The target is a putative lipoprotein from an unclassified Marinomonas.

Target sequence: MKKSIVILLSFVLVACTTSTPKEWRYRIGPTNDEIHNTGLGFFFEDKKLFQGYEVGSVSDFQKKSILKGKFKFFHVGKRSVKHGVPVGAFVEWVSFVSKKRYGIALDLPKNLPEMMMDTTSASNCQSLFVPKNLVFGLAPNGYVEVYLFNGCWDESVLVSRAFAKEVETEYDKSYALEEQYGINEFHNKNKEFLEKNEMPYWRFQLDQEPISTSYGVISLPPENAK

Starting binder: MEIDVEENKEGGYYRATVRDGDKTATVWIYVPGLKKLKLSKETVAELAAEAYRAYLKRKRRRKRFFIFLVIKDKKGREIRTPVEIELLS

Predicted structure:
């Protein structure tokens, strides 16, 4: 029996067991919108939950880009998570353009650890981050894309996409959402532009297939409400 | 259906075991600030049953399913509880 065969088999077994990153980073941002991120968190295999703090207000409302029909996700939130790679995530935000609150819980691909650690590149834009950052891109119509970002947008890897569900809080029932976060001020400042121009994000509803299952938010009756 | 509920203060969750005929599922119901907010075992069982029924409505059955549940406390405040469901085969 040749030693080369044994070494090859051992190498294959090691490759199958090489590593889940123990620390990674996430980012979140809008496209063609201003948002208030109100929730973000991650589910793990060991049943621990990471609830990130909301990033707050983030803007990428660029009239020039909108007129060109371009999508660009601006992202913020440079938090490290010192835990294994997540198996699921949830995100909630308020879109200023649409005057809606969105929320979604979604699963992440089983091979996410391998994807985060993959340094293979087809361009001159060399990887700056290993593991790749997990990025949540949020559109005004509730469309969500989840990427792996290595510092080079030409090398971004889409790992999930879905449409979030519109949600309402009890506070929203008492105070119309547009009266919150400065949404009315945003619309007053941009009234003419928004009335005259079709927002390009509607094309996602027509041209995109979901990659991952959307679970959404399910409301249950209050305790002792019956 | 039979539902047994266990509290895990360190994990910040209730764990419900749902037995439905020949099917068994585990439901983790995460409660932010579990130390300050306690749910009765009856309420947790109701949440687990609703999560399990939501799982059953899916066309494609995965081992693992994630949702949010929204509950109200006695003061009417909304509490979003992340939930994980796993079917035991």
């Amino acid at each position: 029996m040749k030693k080369s065969i044994v070494i090859l088999l051992s190498f294959v077994l090691v490759a199958c067991t090489t590593s889940t990153p123990k620390e990674w980073r996430y980012r979140i941002g809008p496209t063609n919108d201003e948002i208030h991120n109100t929730g973000l968190g991650f589910f793990f295999e060991d049943k621990k939950l990471f609830q990130g703090y909301e990033v707050g207000s983030v803007s990428d409302f660029q009239k020039k880009s909108i007129l060109k029909g371009k999508f660009k996700f601006f992202h913020v939130g440079k938090r490290s998570v010192k835990h294994g790679v997540p198996v699921g995530a949830f995100v909630e935000w308020v879109s200023f353009v649409s005057k809606k609150r969105y929320g979604i819980a979604l699963d992440l691909p089983k091979n996410l650890p391998e994807m985060m650690m993959d340094t293979t590149s087809a361009s001159n834009c060399q990887s700056l981050f290993v593991p790749k950052n997990l990025v949540f891109g949020l559109a005004p119509n509730g469309y969500v894309e989840v990427y792996l970002f290595n510092g080079c947008w030409d090398e971004s890897v889409l790992v999930s996409r879905a449409f979030a569900k519109e949600v309402e809080t009890e506070y929203d029932k008492s105070y119309a959402l547009e009266e919150q976060y400065g949404i009315n001020e945003f619309h007053n400042k941009n009234k003419e532009f928004l009335e005259k121009n079709e927002m390009p994000y509607w094309r996602f509803q027509l041209d995109q297939e979901p990659i991952s299952t959307s679970y959404g938010v399910i409301s249950l009756p209050p305790e002792n409400a019956k | 259906m039979e539902i047994d509920v266990e509290e895990n203060k360190e994990g910040g969750y209730y764990r419900a075991t749902v037995r439905d005929g020949d099917k068994t599922a585990t439901v983790w119901i995460y409660v932010p600030g579990l130390k300050k907010l306690k749910l009765s075992k009856e309420t947790v069982a109701e949440l687990a049953a609703e999560a399990y029924r939501a799982y059953l409505k899916r066309k494609r059955r995965r081992k693992r399913f994630f949702i949010f549940l929204v509950i109200k406390d006695k003061k009417g405040r909304e509490i979003r509880t992340p939930v994980e469901i796993e079917l035991l085969s």

All structures and binding effects here are computed predictions, with nothing measured in a laboratory.

## Design 1

Q: In the binder, loop residue Arg62 forms a salt bridge with target Asp107, while strand residue Phe68 rests against target Phe90 and Ile104 and pairs its backbone with Ile218. Will mutating Arg62 to Val and Phe68 to Asn let the binder engage the target more strongly?

A: No, it is predicted to engage less strongly, and no reliable pose emerges. Losing a charge pair or placing a polar amide against hydrophobic residues could each be responsible. The starting binder remains the running best.

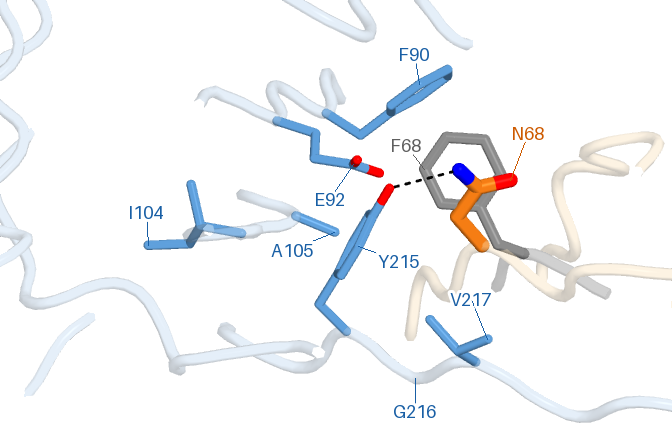
Phe68 to Asn near target Phe90 and Ile104, with the old side chain gray, the new one orange and target residues blue. Each close-up shows one of several predicted models, with close polar atoms joined by dashes; the text counts only contacts that most of the models share.

## Design 2

Q: On the binder's strands, Tyr30 touches target Phe43, Lys47 and Leu49 and hydrogen-bonds to Lys47's backbone, while Phe66 contacts target Phe43, Val87, Gly88 and Asp107. What's the binding verdict on Tyr30 to Phe with Phe66 to Leu?

A: Unfavorable: much weaker predicted binding, with no dependable placement on the target. The missing hydroxyl, the missing ring at position 66, or both may be the cause.

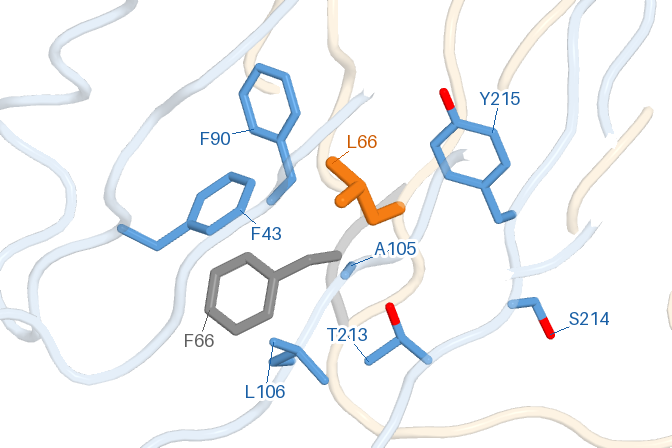
Phe66 to Leu near target Phe43, Phe90 and Ala105.

## Design 3

Q: The binder's helical Leu47 touches target Leu220, and its strand residue Arg64 touches target Val87 and forms a salt bridge with Glu45. Could you check whether Leu47 to Trp with Arg64 to Lys gives the target a stronger partner than the running best?

A: No, a far weaker partner is predicted, and its pose is uncertain. Tryptophan may be too bulky, or lysine may keep the charge without matching arginine's reach.

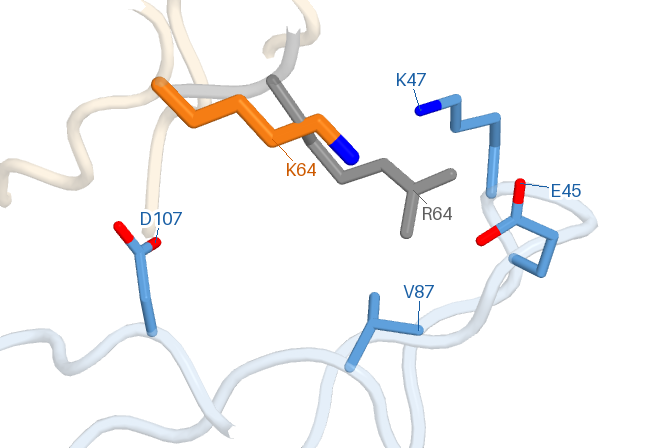
Arg64 to Lys beside target Glu45, Lys47 and Val87.

## Design 4

Q: Binder loop residue Arg58 grazes target Thr213 and Tyr215. Strand residue Glu78 touches target Thr169 and Glu170, hydrogen-bonding to the latter's backbone despite their like charges. Should Arg58 to His with Glu78 to Ile be considered a downgrade from the running best?

A: No, it is modelled as essentially a lateral move and is not kept. His58 brushes target Thr213 and Ser214, and Ile78 leans on target Lys173. Binder Arg62 gains a hydrogen bond to target Ile211's backbone, and binder Phe68 reaches target Tyr215. Relief from repulsion may offset the contacts lost with Glu78.

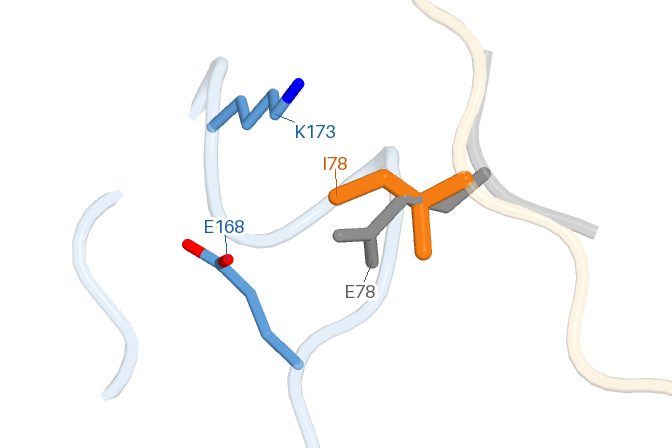
Glu78 to Ile near target Glu168 and Lys173, with the old binder laid onto the new pose.

## Design 5

Q: On the binder's strands, Leu69 contacts target Ile218, and Glu78 still lies against target Thr169 and Glu170. Suppose Leu69 to Met and Glu78 to Trp were introduced. What would happen to binding?

A: It is predicted to weaken, and the complex cannot be modelled with confidence. A large indole may fit poorly at position 78, although methionine could also be the cause.

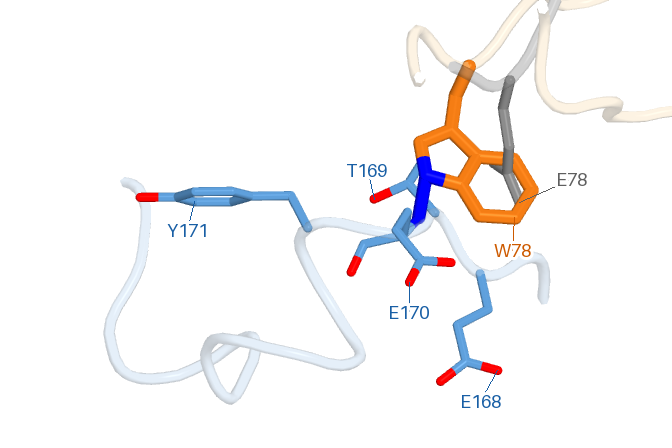
Glu78 to Trp beside target Glu168, Thr169, Glu170 and Tyr171.

## Design 6

Q: Binder Tyr30 and Phe66 both touch target Phe43, and Tyr30 hydrogen-bonds to target Lys47. Will Tyr30 to Phe with Phe66 to Trp let the binder engage more strongly?

A: No, much less strongly in the prediction, which finds no convincing pose. Design 2 shares the mutation at position 30, so the lost hydroxyl could explain both results. Alternatively, position 66 may tolerate neither a smaller nor a larger side chain.

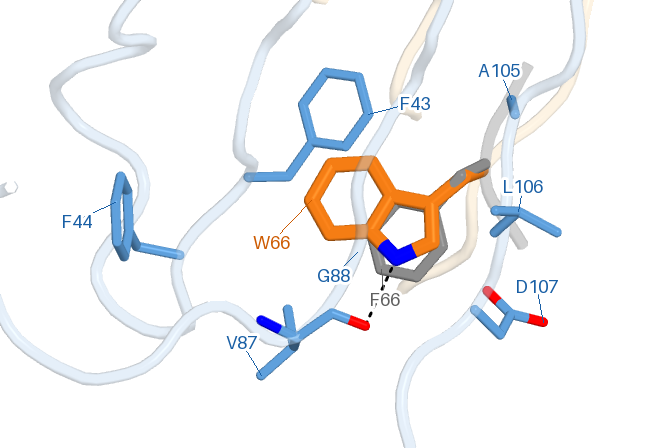
Phe66 to Trp among target Phe43, Val87, Gly88 and Asp107.

## Design 7

Q: Binder strand residue Arg77 has no consistent target contact, while its neighbor Glu78 sits against target Thr169 and the like-charged Glu170. What's the binding verdict on Arg77 to Lys with Glu78 to Ile?

A: Favorable: stronger predicted binding, making this the running best. Lys77 only skims target Glu170. Ile78 nestles against target Glu168, Thr169 and Lys173, and its backbone hydrogen-bonds to Glu170. Binder Gly76 gains a backbone hydrogen bond to target Lys173, and binder Arg80 meets target Thr169.

Removing a negative charge beside this acidic stretch plausibly helps. However, the same isoleucine brings no net gain in Design 4, so the accompanying mutations appear to matter.

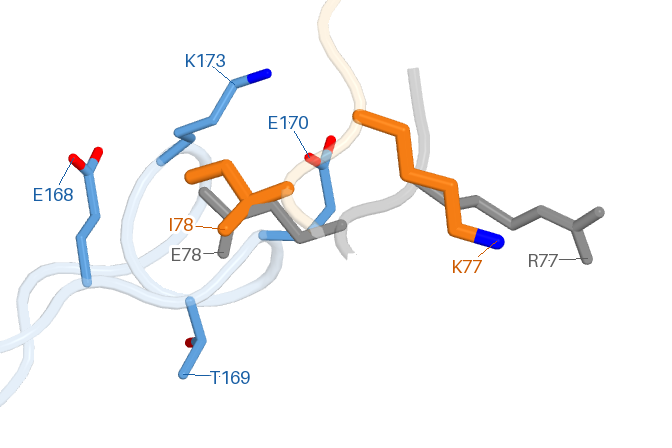
Glu78 to Ile and Arg77 to Lys near target Glu168, Thr169, Glu170 and Lys173.

## Design 8

Q: Binder strand residue Glu84 lies against target Phe43 and Lys47, forming a salt bridge with the lysine. Could you check whether Glu84 to Tyr gives the target a stronger partner?

A: No, the computed partner is far weaker and lacks a trustworthy pose. Tyrosine cannot replace the negative charge, which suggests that pairing with target Lys47 matters more here than offering Phe43 another ring.

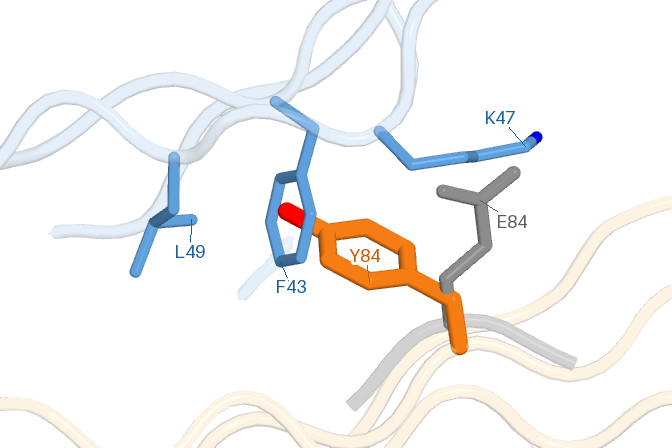
Glu84 to Tyr near target Phe43, Lys47 and Leu49, with the variant laid onto the earlier pose.

## Design 9

Q: Binder strand residue Gly76 hydrogen-bonds through its backbone to target Lys173. We would like to know whether Gly76 to Pro is a downgrade from the running best.

A: Yes, a large predicted downgrade, with no clear bound arrangement. Proline's ring restricts the backbone and removes its amide hydrogen, probably disrupting a local shape that glycine allows.

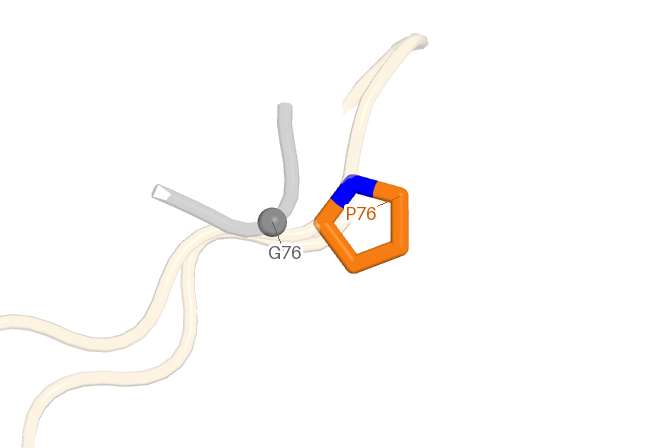
Gly76 to Pro, with no target residue close enough to be drawn.

## Design 10

Q: Binder strand residue Val70 rests on target Val167 and Val217. Suppose Val70 to Glu were introduced. What would happen to binding?

A: It is expected to weaken sharply. Glu70 makes only glancing contacts, including with target Glu168, Glu170 and Val217. Binder Gly76 and Ile78 lose their backbone hydrogen bonds to the target, and Ile78 also loses its packing against target Glu168. A carboxylate likely suits neither the hydrophobic valines nor the nearby acids.

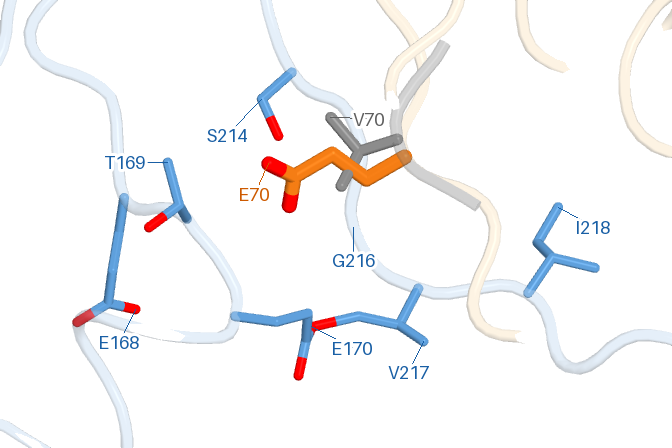
Val70 to Glu near target Glu168, Glu170, Val217 and Ile218.

## Design 11

Q: Binder Phe68 now contacts target Phe90, Glu92, Gly103, Ile104 and Val167, and pairs its backbone with Gly216. Will Phe68 to Leu let the binder engage more strongly?

A: Yes, more strongly according to the prediction, and Leu68 joins the running best. It keeps only the contacts with target Glu92, Gly103 and Ile104. Leucine preserves hydrophobic bulk, but the contacts do not explain the gain.

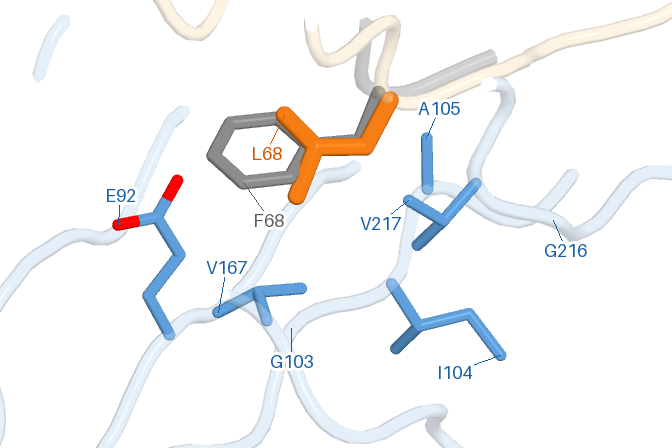
Phe68 to Leu among target Glu92, Gly103, Ile104 and Val167.

## Design 12

Q: Binder Phe66 sits among target Phe43, Val87, Gly88, Ala105, Leu106 and Asp107. What's the binding verdict on Phe66 to Ala?

A: Unfavorable: far weaker computed binding, without a reliable pose. This single mutation shows that position 66 matters in its own right, probably because a methyl group cannot cover the largely hydrophobic patch beneath the ring.

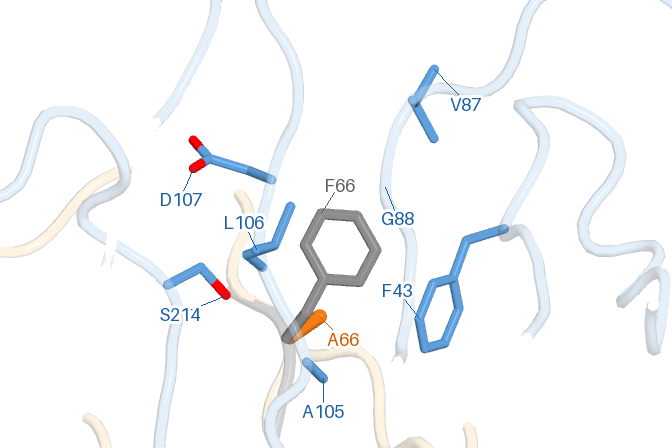
Phe66 to Ala near target Phe43, Val87 and Leu106, with the variant laid onto the earlier pose.

## Design 13

Q: Binder Leu68 touches target Glu92, Gly103 and Ile104. Could you check whether Leu68 to Ala gives the target a stronger partner than the running best?

A: No, a much weaker one is predicted, and its placement is unresolved. Leucine's advantage over phenylalanine therefore does not mean that smaller is always better. Alanine is probably too short to reach this surface.

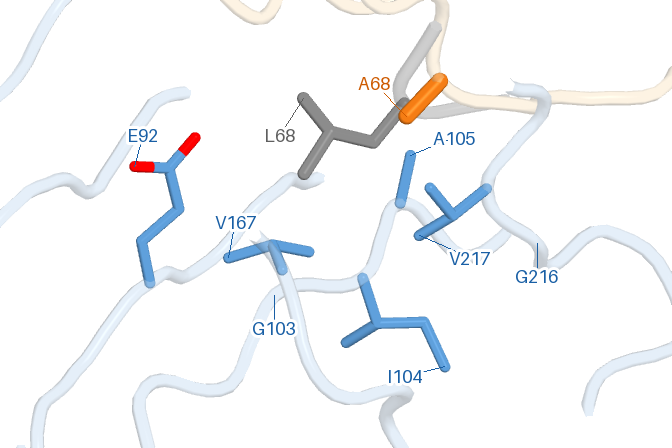
Leu68 to Ala near target Glu92, Gly103 and Ile104, with the variant laid onto the earlier pose.

## Design 14

Q: In the running best, binder strand residue Lys72 only brushes target Leu220. Should Lys72 to Leu be considered a downgrade?

A: Yes, the modelled downgrade is large. Leu72 makes no lasting target contact, binder Leu68 loses target Ile104, and binder Glu86 loses its salt bridge with target Lys47. The lysine's slight contact does not explain this, though its charge may help orient the binder near the target's acidic residues.

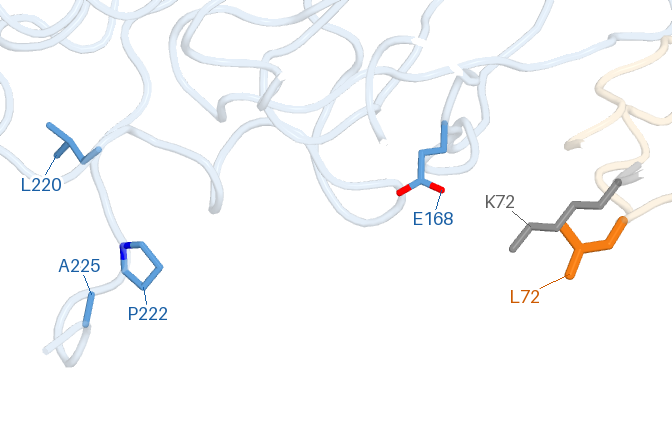
Lys72 to Leu near target Glu168, Leu220 and Pro222.

## Design 15

Q: Ala54, on the binder's helix, has no regular target contact, while Leu68 meets target Glu92, Gly103 and Ile104. Suppose Ala54 to Glu and Leu68 to Tyr were introduced. What would happen to binding?

A: It is predicted to improve, and both mutations enter the running best. The pose shifts, and Glu54 forms a salt bridge with target Lys165. Tyr68 keeps leucine's contacts, adds target Phe90 and hydrogen-bonds to target Glu92. A ring tipped with a hydroxyl seems suited to this partly hydrophobic, partly acidic surface, but neither mutation can be credited alone.

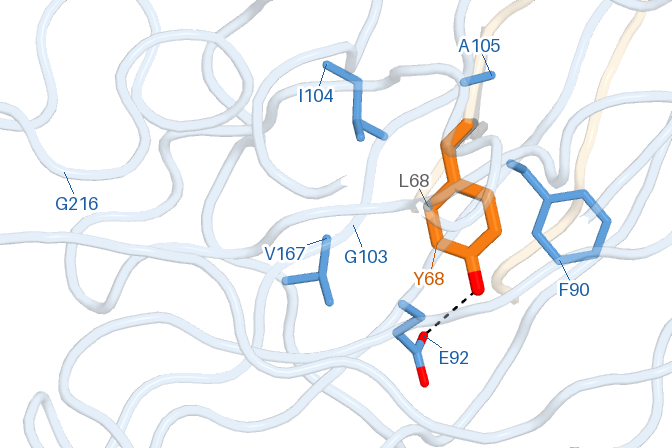
Leu68 to Tyr among target Phe90, Glu92, Gly103 and Ile104.

## Design 16

Q: Binder strand residue Trp28 lies against target Lys47. Will Trp28 to Met let the binder engage more strongly?

A: No, it is computed to engage less strongly. Met28 scarcely reaches the lysine, and the pose shifts. Binder Leu47 and Phe65 gain contacts with target Leu220 and Ser214, respectively, and binder Tyr68 pairs its backbone with target Gly216. These additions apparently cannot replace a broad aromatic face against the lysine.

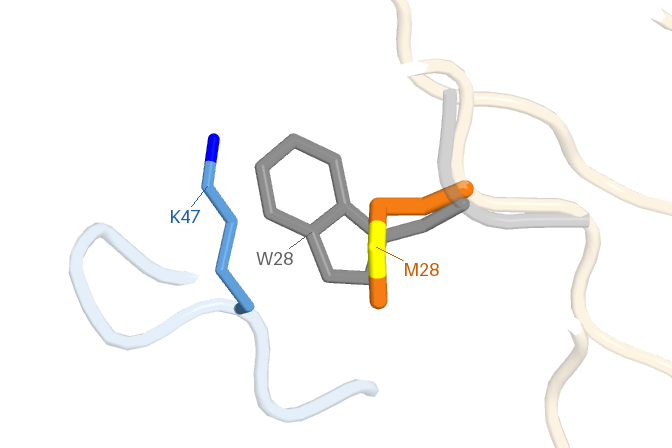
Trp28 to Met beside target Lys47, with the old binder laid onto the new pose.

## Design 17

Q: Binder loop residue Gly11 makes no persistent contact with the target. What's the binding verdict on Gly11 to Glu?

A: Indifferent: no real change in predicted binding, so the mutation is not kept. Glu11 does touch target Lys48 and form a salt bridge with it. The cost of shedding water or restraining the loop may cancel that attraction.

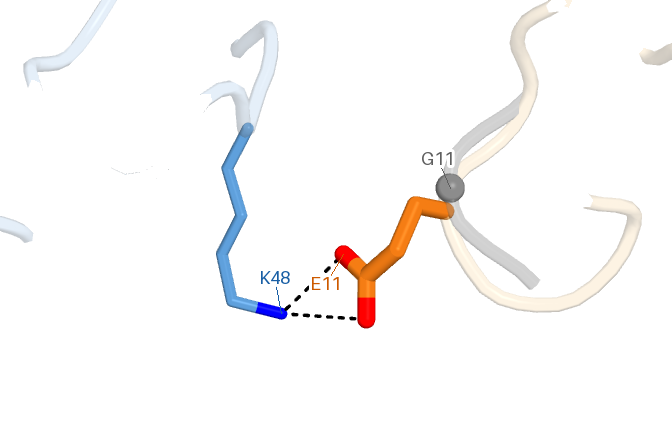
Gly11 to Glu beside target Lys48.

## What the predictions favor

The overall best is Design 15, which carries Ala54 to Glu, Phe68 to Tyr, Arg77 to Lys and Glu78 to Ile. It has a confidently modelled interface and is predicted to bind far better than the starting binder.

Final binder: MEIDVEENKEGGYYRATVRDGDKTATVWIYVPGLKKLKLSKETVAELAAEAYREYLKRKRRRKRFFIYLVIKDKKGKIIRTPVEIELLS

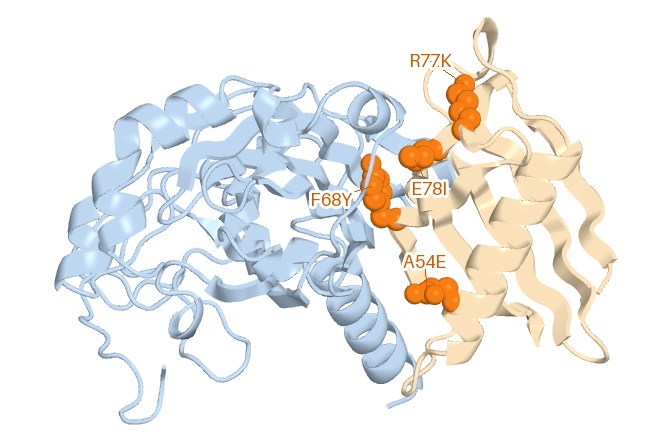
The whole final complex, with the target pale blue, the binder pale orange and side chains that differ from the start as orange spheres.

The predictions favor binder strands that lay substantial side chains over the target's hydrophobic patches: Phe66 against target Phe43 and Val87, Val70 against target Val167, and leucine or tyrosine at position 68 against target Ile104. Around target Lys47, they favor aromatic Trp28 and acidic Glu84, accompanied by binder Tyr30 and Glu86. The best design also sets uncharged Ile78 beside target Glu168 and Glu170, and acidic Glu54 opposite target Lys165, although these, like Tyr68, are tested only alongside other mutations. Binder Arg62, Arg64 and Arg80 pair with target Asp107, Glu45 and Glu92, respectively.

The predictions disfavor alanine at binder position 66 or 68, an acid at 70, proline at 76, methionine at 28, and trading the charges at 72 and 84 for leucine and tyrosine. Extra contacts alone do not ensure stronger predicted binding, which appears to depend more on matching each side chain's size and charge to its surroundings.